# Side-chain replacements in a minibinder against a universal stress protein

The binder covered a strand of a universal stress protein from Halalkalicoccus, together with parts of two flanking helices and a neighboring loop. This surface offered backbone groups for strand pairing and a mixture of polar and hydrophobic side chains. All structures and outcomes here were computed, and no affinity was measured.

Target sequence: MSKRILVPMTYSEESEKALAHALSNFPDAEITVIHVINPHVHYGTEGYVGYEQILEEEQRNAEELFETATHIAEEHDVTISTEQLTGHTPRRIVEYAEEHEFDQLVLGSRGRSGIPRLLLGSVAEAVTRRSPIPVTIVR

Starting binder, 64 residues: MTKEELARKAFEEAKGLAPPFIYVIRYGPYTAVVEADEDDPNLFHVYVYEGDEPPEVFTFRREQ

In the starting model, the binder's first strand paired with the target through backbone hydrogen bonds from Ile22 and Val24 to target Ile137 and Val135. The preceding binder loop lay against target His21, Asn25 and Phe26, while the later strands covered the target loop from Ser113 to Leu118. Each mutant was made from, and compared with, the best design so far, called the reference. All replacements were in the binder.

## Tyr23 to His and Arg26 to Gln

Predicted binding was reduced by Tyr23 to His with Arg26 to Gln. On the first strand, Tyr23 had rested against target Pro134, and Arg26 had hydrogen-bonded to the backbone of target Arg129. Smaller side chains may have fallen short of these partners, but the mutant could not be placed reliably.

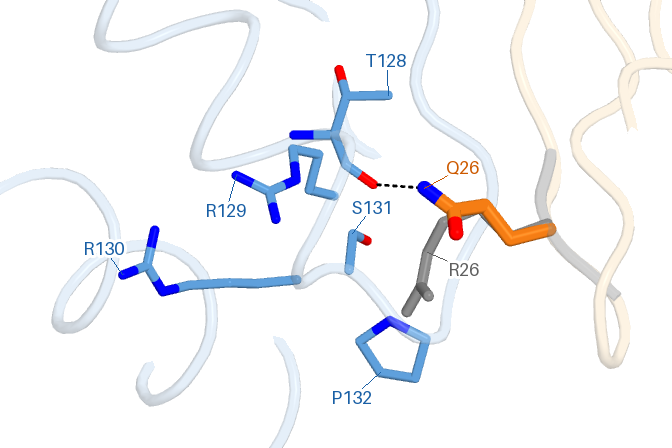
Binder Arg26 to Gln is shown near target Thr128, Arg129 and Ser131, with the old side chain gray, the new one orange and target residues blue. Only one of the repeated predictions is pictured each time, with dashes for its possible hydrogen bonds; the discussion ignores those that don't recur across predictions.

## Ala18 to Ser and His45 to Lys

The calculation strongly favored Ala18 to Ser with His45 to Lys, and this mutant became the reference. In the binder loop, Ser18 kept alanine's backbone hydrogen bonds to target His21 and Asn25 and added a side-chain bond to Asn25. Position 45, on the third strand, had no lasting contact before or after, and binder Ile22 lost its packing against target Arg139. The small hydroxyl meeting an amide was the likelier source of the gain, although neither replacement was tested alone.

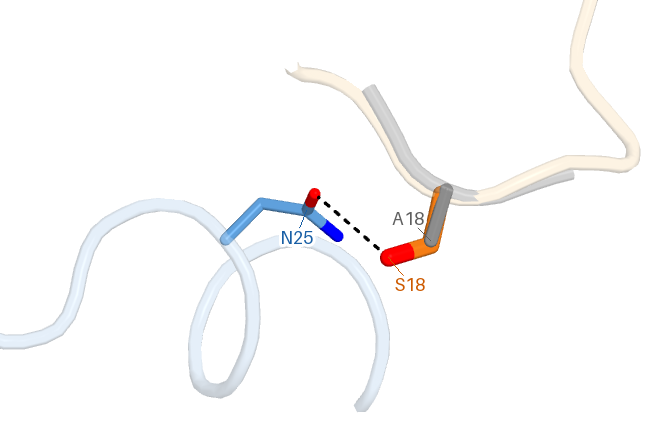
Binder Ala18 to Ser is shown beside target Asn25.

## Ile22 to Thr and Glu38 to Asp

Ile22 to Thr with Glu38 to Asp was predicted to weaken binding. Thr22 preserved the strand pairing and packing with target Ile137 and added a hydrogen bond to target Arg139, while loop position 38 stayed out of the interface. The new bond may not have repaid the loss of hydrophobic bulk.

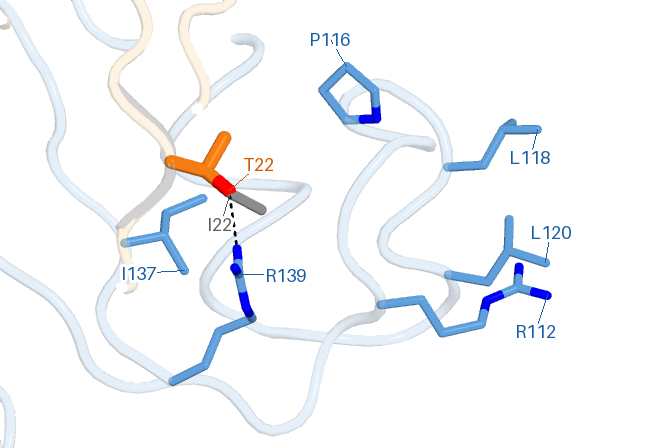
Binder Ile22 to Thr appears among target Leu118, Ile137 and Arg139.

## Phe21 to Lys and Val33 to Met

Combining Phe21 to Lys with Val33 to Met greatly reduced predicted binding. Binder Phe21, in the loop, had grazed target His21, Thr136 and Ile137, and Val33, on the second strand, had leaned on target Leu118. With no dependable model of the mutant, the cost of exchanging a ring for a charge could not be separated from that of lengthening position 33.

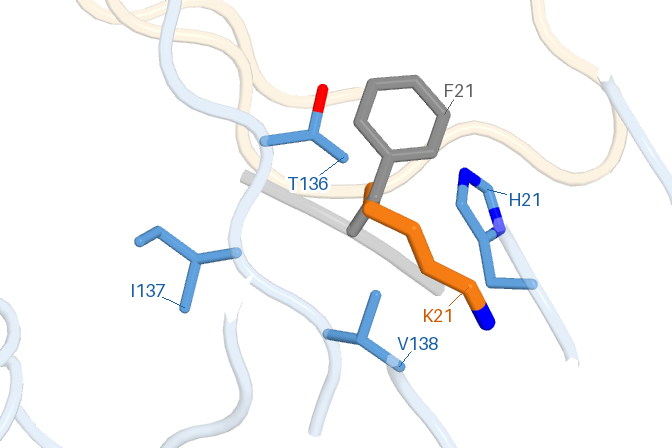
Binder Phe21 to Lys is drawn with target His21, Thr136 and Ile137.

## Tyr23 to His and Glu38 to Arg

Tyr23 to His with Glu38 to Arg was strongly disfavored by the calculation. His23 formed a hydrogen bond to target Thr136 but gave up tyrosine's packing against target Pro134. Aromatic rings sit well on proline, so this was plausibly a poor exchange. Position 38 made no persistent contact, although its charge reversal could also have mattered.

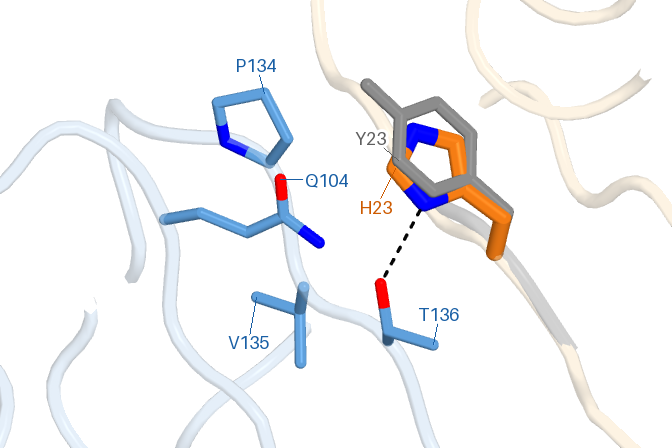
Binder Tyr23 to His is shown near target Pro134 and Thr136.

## Phe21 to Glu and Ile22 to Ser

Predicted binding fell sharply with Phe21 to Glu and Ile22 to Ser. The mutant had no trustworthy bound arrangement. In the reference, Phe21 had lightly touched the target and Ile22 had both paired with and packed against target Ile137, so making both polar probably removed hydrophobic cover from this end of the paired strands.

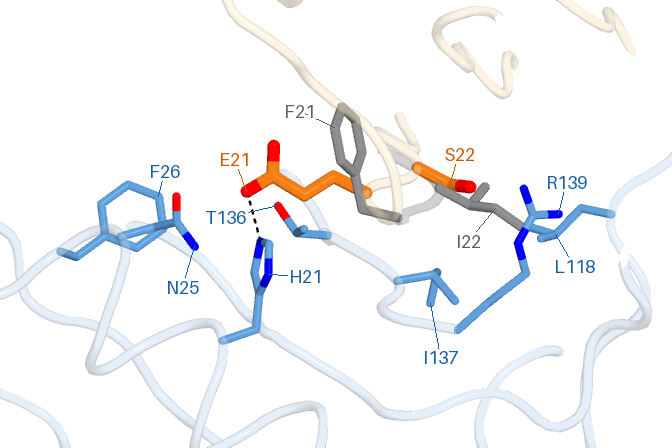
Binder Phe21 to Glu and Ile22 to Ser appear with target His21, Thr136 and Ile137.

## Glu35 to Thr and Tyr47 to Met

The calculation disfavored Glu35 to Thr with Tyr47 to Met. Glu35, on the second strand, had lain against target Ser113, and Tyr47, on the third, had brushed target Gly114. Neither new residue held a contact, suggesting a looser grip on that target loop.

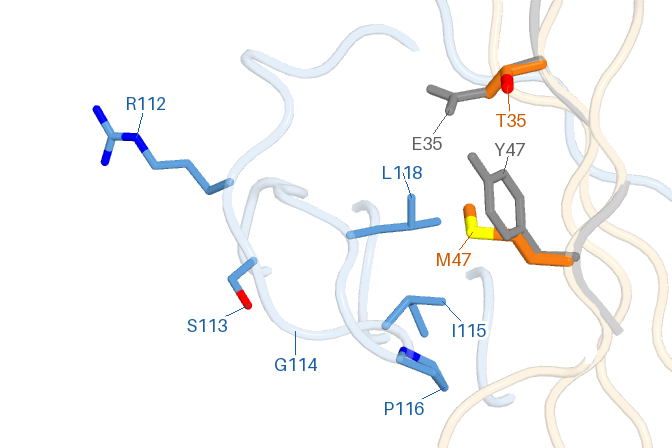
Binder Glu35 to Thr and Tyr47 to Met are shown by target Ser113, Gly114 and Ile115.

## Ile25 to Leu and Tyr49 to Gly

Ile25 to Leu with Tyr49 to Gly was predicted to weaken binding considerably. On the first strand, Leu25 only skimmed target Pro134, where isoleucine had packed. On the third, Gly49 lost tyrosine's light contacts with target Pro116, Arg117 and Leu118. Both replacements thinned the interface, and glycine may also have destabilized the binder's sheet.

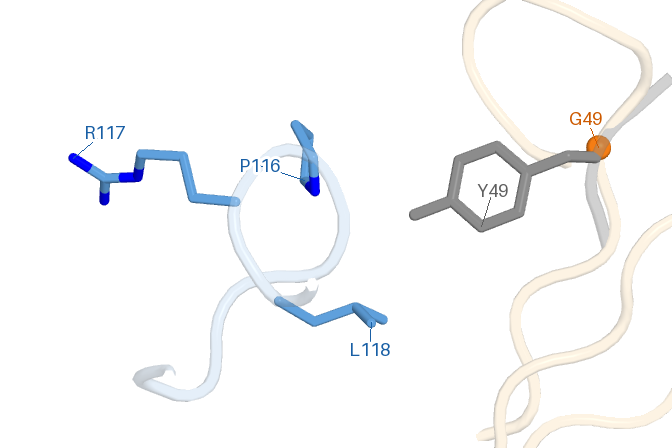
Binder Tyr49 to Gly is drawn beside target Pro116, Arg117 and Leu118.

## Phe21 to Ala and Tyr23 to His

A large drop in predicted binding followed Phe21 to Ala with Tyr23 to His. The pair removed both the ring near target His21 and the tyrosine on target Pro134. Loss of aromatic surface was a reasonable explanation, but the mutant's position was too uncertain to confirm it.

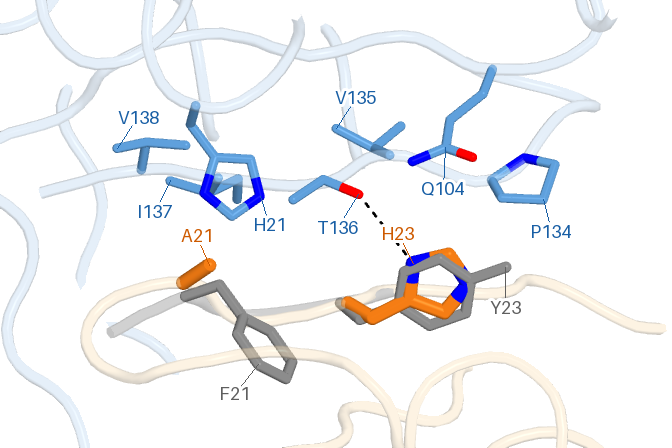
Binder Phe21 to Ala and Tyr23 to His appear near target His21, Pro134 and Thr136.

## Ser18 to Asp and Tyr23 to Lys

The mutant carrying Ser18 to Asp and Tyr23 to Lys was heavily disfavored by the calculation, and no convincing complex emerged. Charges now stood where serine had bonded to target Asn25 and tyrosine had covered target Pro134. Either could have been costly to bury against these neutral partners.

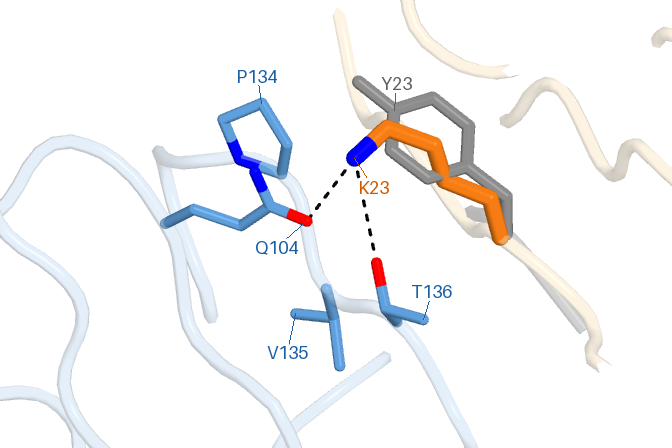
Binder Tyr23 to Lys is shown with target Gln104, Pro134 and Thr136.

## Glu13 to Ser and Pro20 to Met

Glu13 to Ser with Pro20 to Met greatly reduced predicted binding and left the binder without a reliable placement. Glu13, in the helix, had only grazed target Pro134, as Pro20 had target His21, Val138 and Arg139. Such faint contacts did not explain the loss, though proline may have helped shape the binder loop.

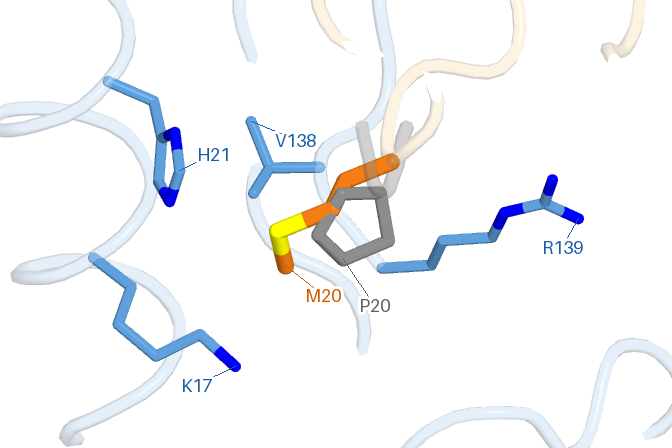
Binder Pro20 to Met is drawn near target His21, Val138 and Arg139.

## Leu17 to Gln and Arg26 to Lys

Leu17 to Gln with Arg26 to Lys greatly improved predicted binding, and both joined Ser18 and Lys45 in the reference. Leu17 had simply packed against target His21, Asn25 and Phe26. Gln17 still lay against the latter two, but also reached target Thr136 and hydrogen-bonded to both it and His21.

Lys26 lost arginine's packing against target Arg129, kept its bonds to the backbone of Arg129 and Ser131, and added one to that of Thr128. Elsewhere, binder Phe21 settled against target His21 and Thr136, while Ser18 lost its backbone bond to that histidine. An amide apparently suited the partly polar site, and an ammonium group the carbonyls at a helix end, but their separate contributions were unresolved.

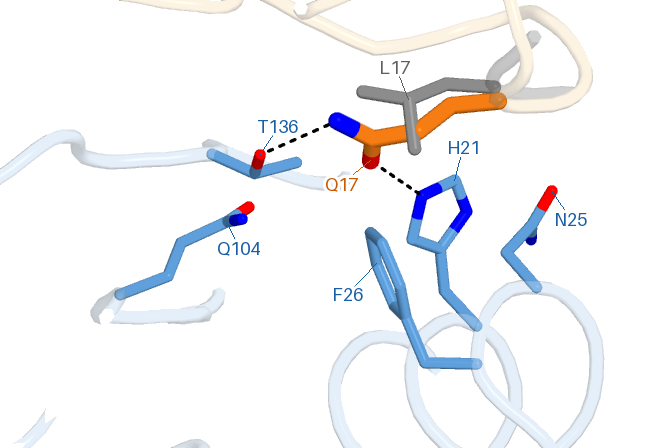
Binder Leu17 to Gln appears among target His21, Asn25, Phe26 and Thr136.

## Asp37 to Ser and Phe60 to Tyr

Predicted binding was essentially unchanged by Asp37 to Ser with Phe60 to Tyr, so the reference was kept. Consistent with this, neither loop position 37 nor position 60 on the fourth strand engaged the target steadily, before or after replacement.

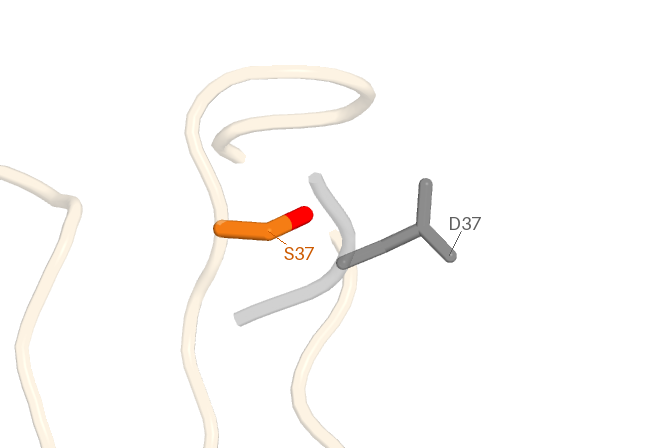
Binder Asp37 to Ser is shown with the old binder laid onto the new pose and no target residue close enough to draw.

## Phe21 to Tyr and Glu35 to Leu

Phe21 to Tyr with Glu35 to Leu was disfavored by the calculation. Tyr21 retained the ring's contacts with target His21 and Thr136. Leu35 merely brushed target Ile115, whereas glutamate had hydrogen-bonded to target Ser113 and the backbone of Gly114. Those missing bonds were the more evident liability.

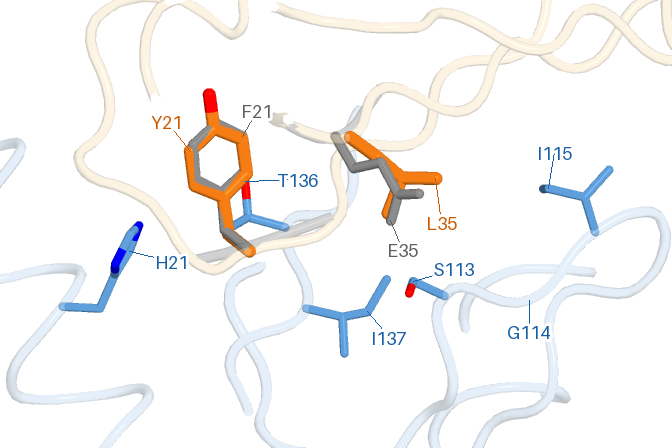
Binder Phe21 to Tyr and Glu35 to Leu are drawn with target His21, Ser113, Gly114 and Thr136.

## Val24 to Tyr and Tyr47 to Leu

Weaker binding was predicted for Val24 to Tyr with Tyr47 to Leu. Tyr24 kept the strand pairing and the contact with target Thr128 and also reached Ile137, while Leu47 lost a marginal contact with target Ile115. Target Arg139 gained packing from binder Pro20 and a salt bridge from Glu35, but the bonds from binder Lys26 to target Ser131 and from Glu35 to target Ser113 disappeared. The larger ring may have shifted the binder away from these polar partners.

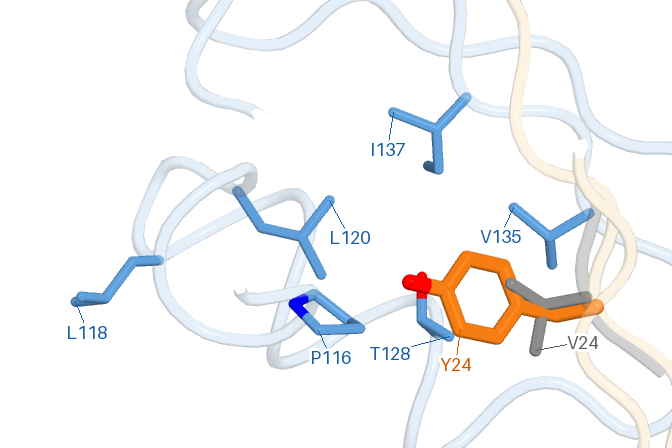
Binder Val24 to Tyr is shown among target Thr128, Val135 and Ile137.

## Ile22 to Tyr and Tyr49 to Trp

Ile22 to Tyr with Tyr49 to Trp reduced predicted binding. Tyr22 stayed paired with target Ile137 but exchanged packing against Ser113 and Leu118 for a bond to the Ser113 backbone and contact with Arg139. Trp49 rested on target Pro116 and Arg117. Binder Pro20 and Glu35 again engaged target Arg139, while Glu35 lost its bond to target Ser113 and Gln17 its packing against target Asn25. Added bulk seemed to create contacts at the expense of existing ones.

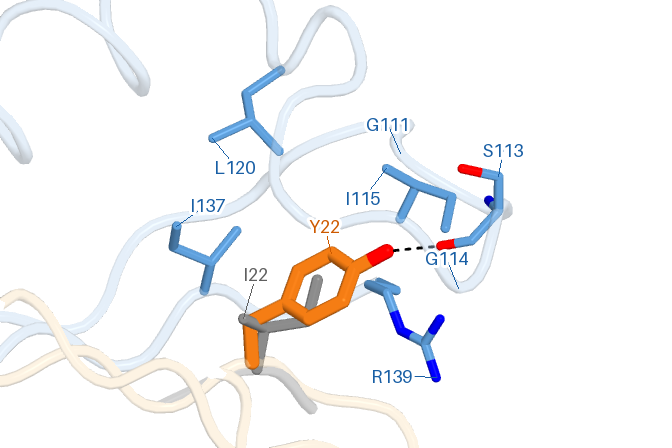
Binder Ile22 to Tyr appears beside target Ser113, Ile137 and Arg139.

## Gln17 to His and Glu35 to Ile

The calculation strongly disfavored Gln17 to His with Glu35 to Ile. His17 retained only the contact with target Phe26, and neighboring Ser18 lost its side-chain bond to target Asn25. Ile35 still touched target Ser113 but could not replace glutamate's hydrogen bonds. Losing polar contacts on both flanks probably accounted for the large decline.

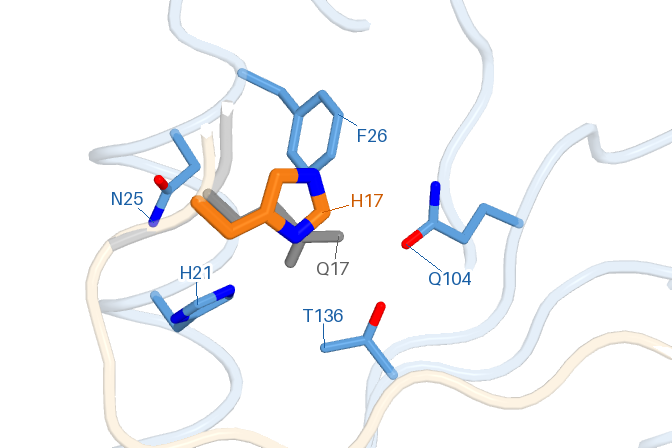
Binder Gln17 to His is drawn with target His21, Asn25, Phe26 and Thr136.

## The resulting design and the target's preferences

The best design carried Leu17 to Gln, Ala18 to Ser, Arg26 to Lys and His45 to Lys. Its predicted binding was greatly improved over the start, and its interface was modelled with confidence.

Final binder sequence: MTKEELARKAFEEAKGQSPPFIYVIKYGPYTAVVEADEDDPNLFKVYVYEGDEPPEVFTFRREQ

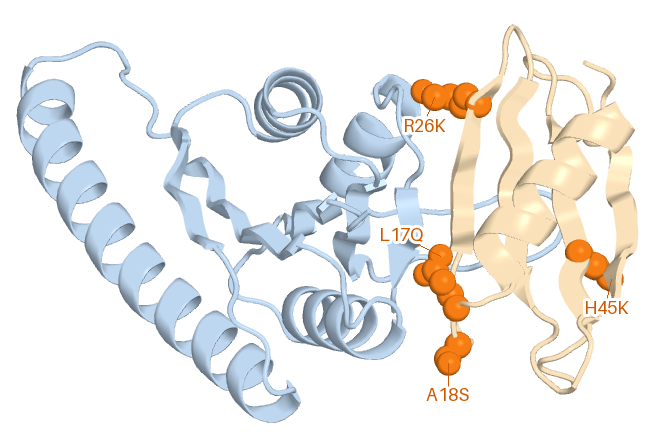
The whole final complex is shown with the target pale blue, the binder pale orange and side chains that differ from the start as orange spheres.

The predictions favored a binder strand paired with target Val135 and Ile137 and lined with hydrophobic side chains: moderately sized Ile22 and Val24, with Tyr23 and Ile25 against target Pro134. An aromatic ring at binder position 21, and Val33 against target Leu118, completed the packing. Around it, the favored contacts were polar: Gln17 to target His21 and Thr136, Ser18 to target Asn25, Lys26 to the backbone around target Arg129, and Glu35 to target Ser113 and Gly114.

Because replacements came in pairs, these individual preferences remained inferences. The calculations argued against removing the ring at binder position 21 or the tyrosine at 23, making position 22 small and polar, placing tyrosine at 22 or 24, or giving up the carboxylate at 35. An extra contact was not enough in itself, as several disfavored mutants gained one while surrendering established packing or hydrogen bonds.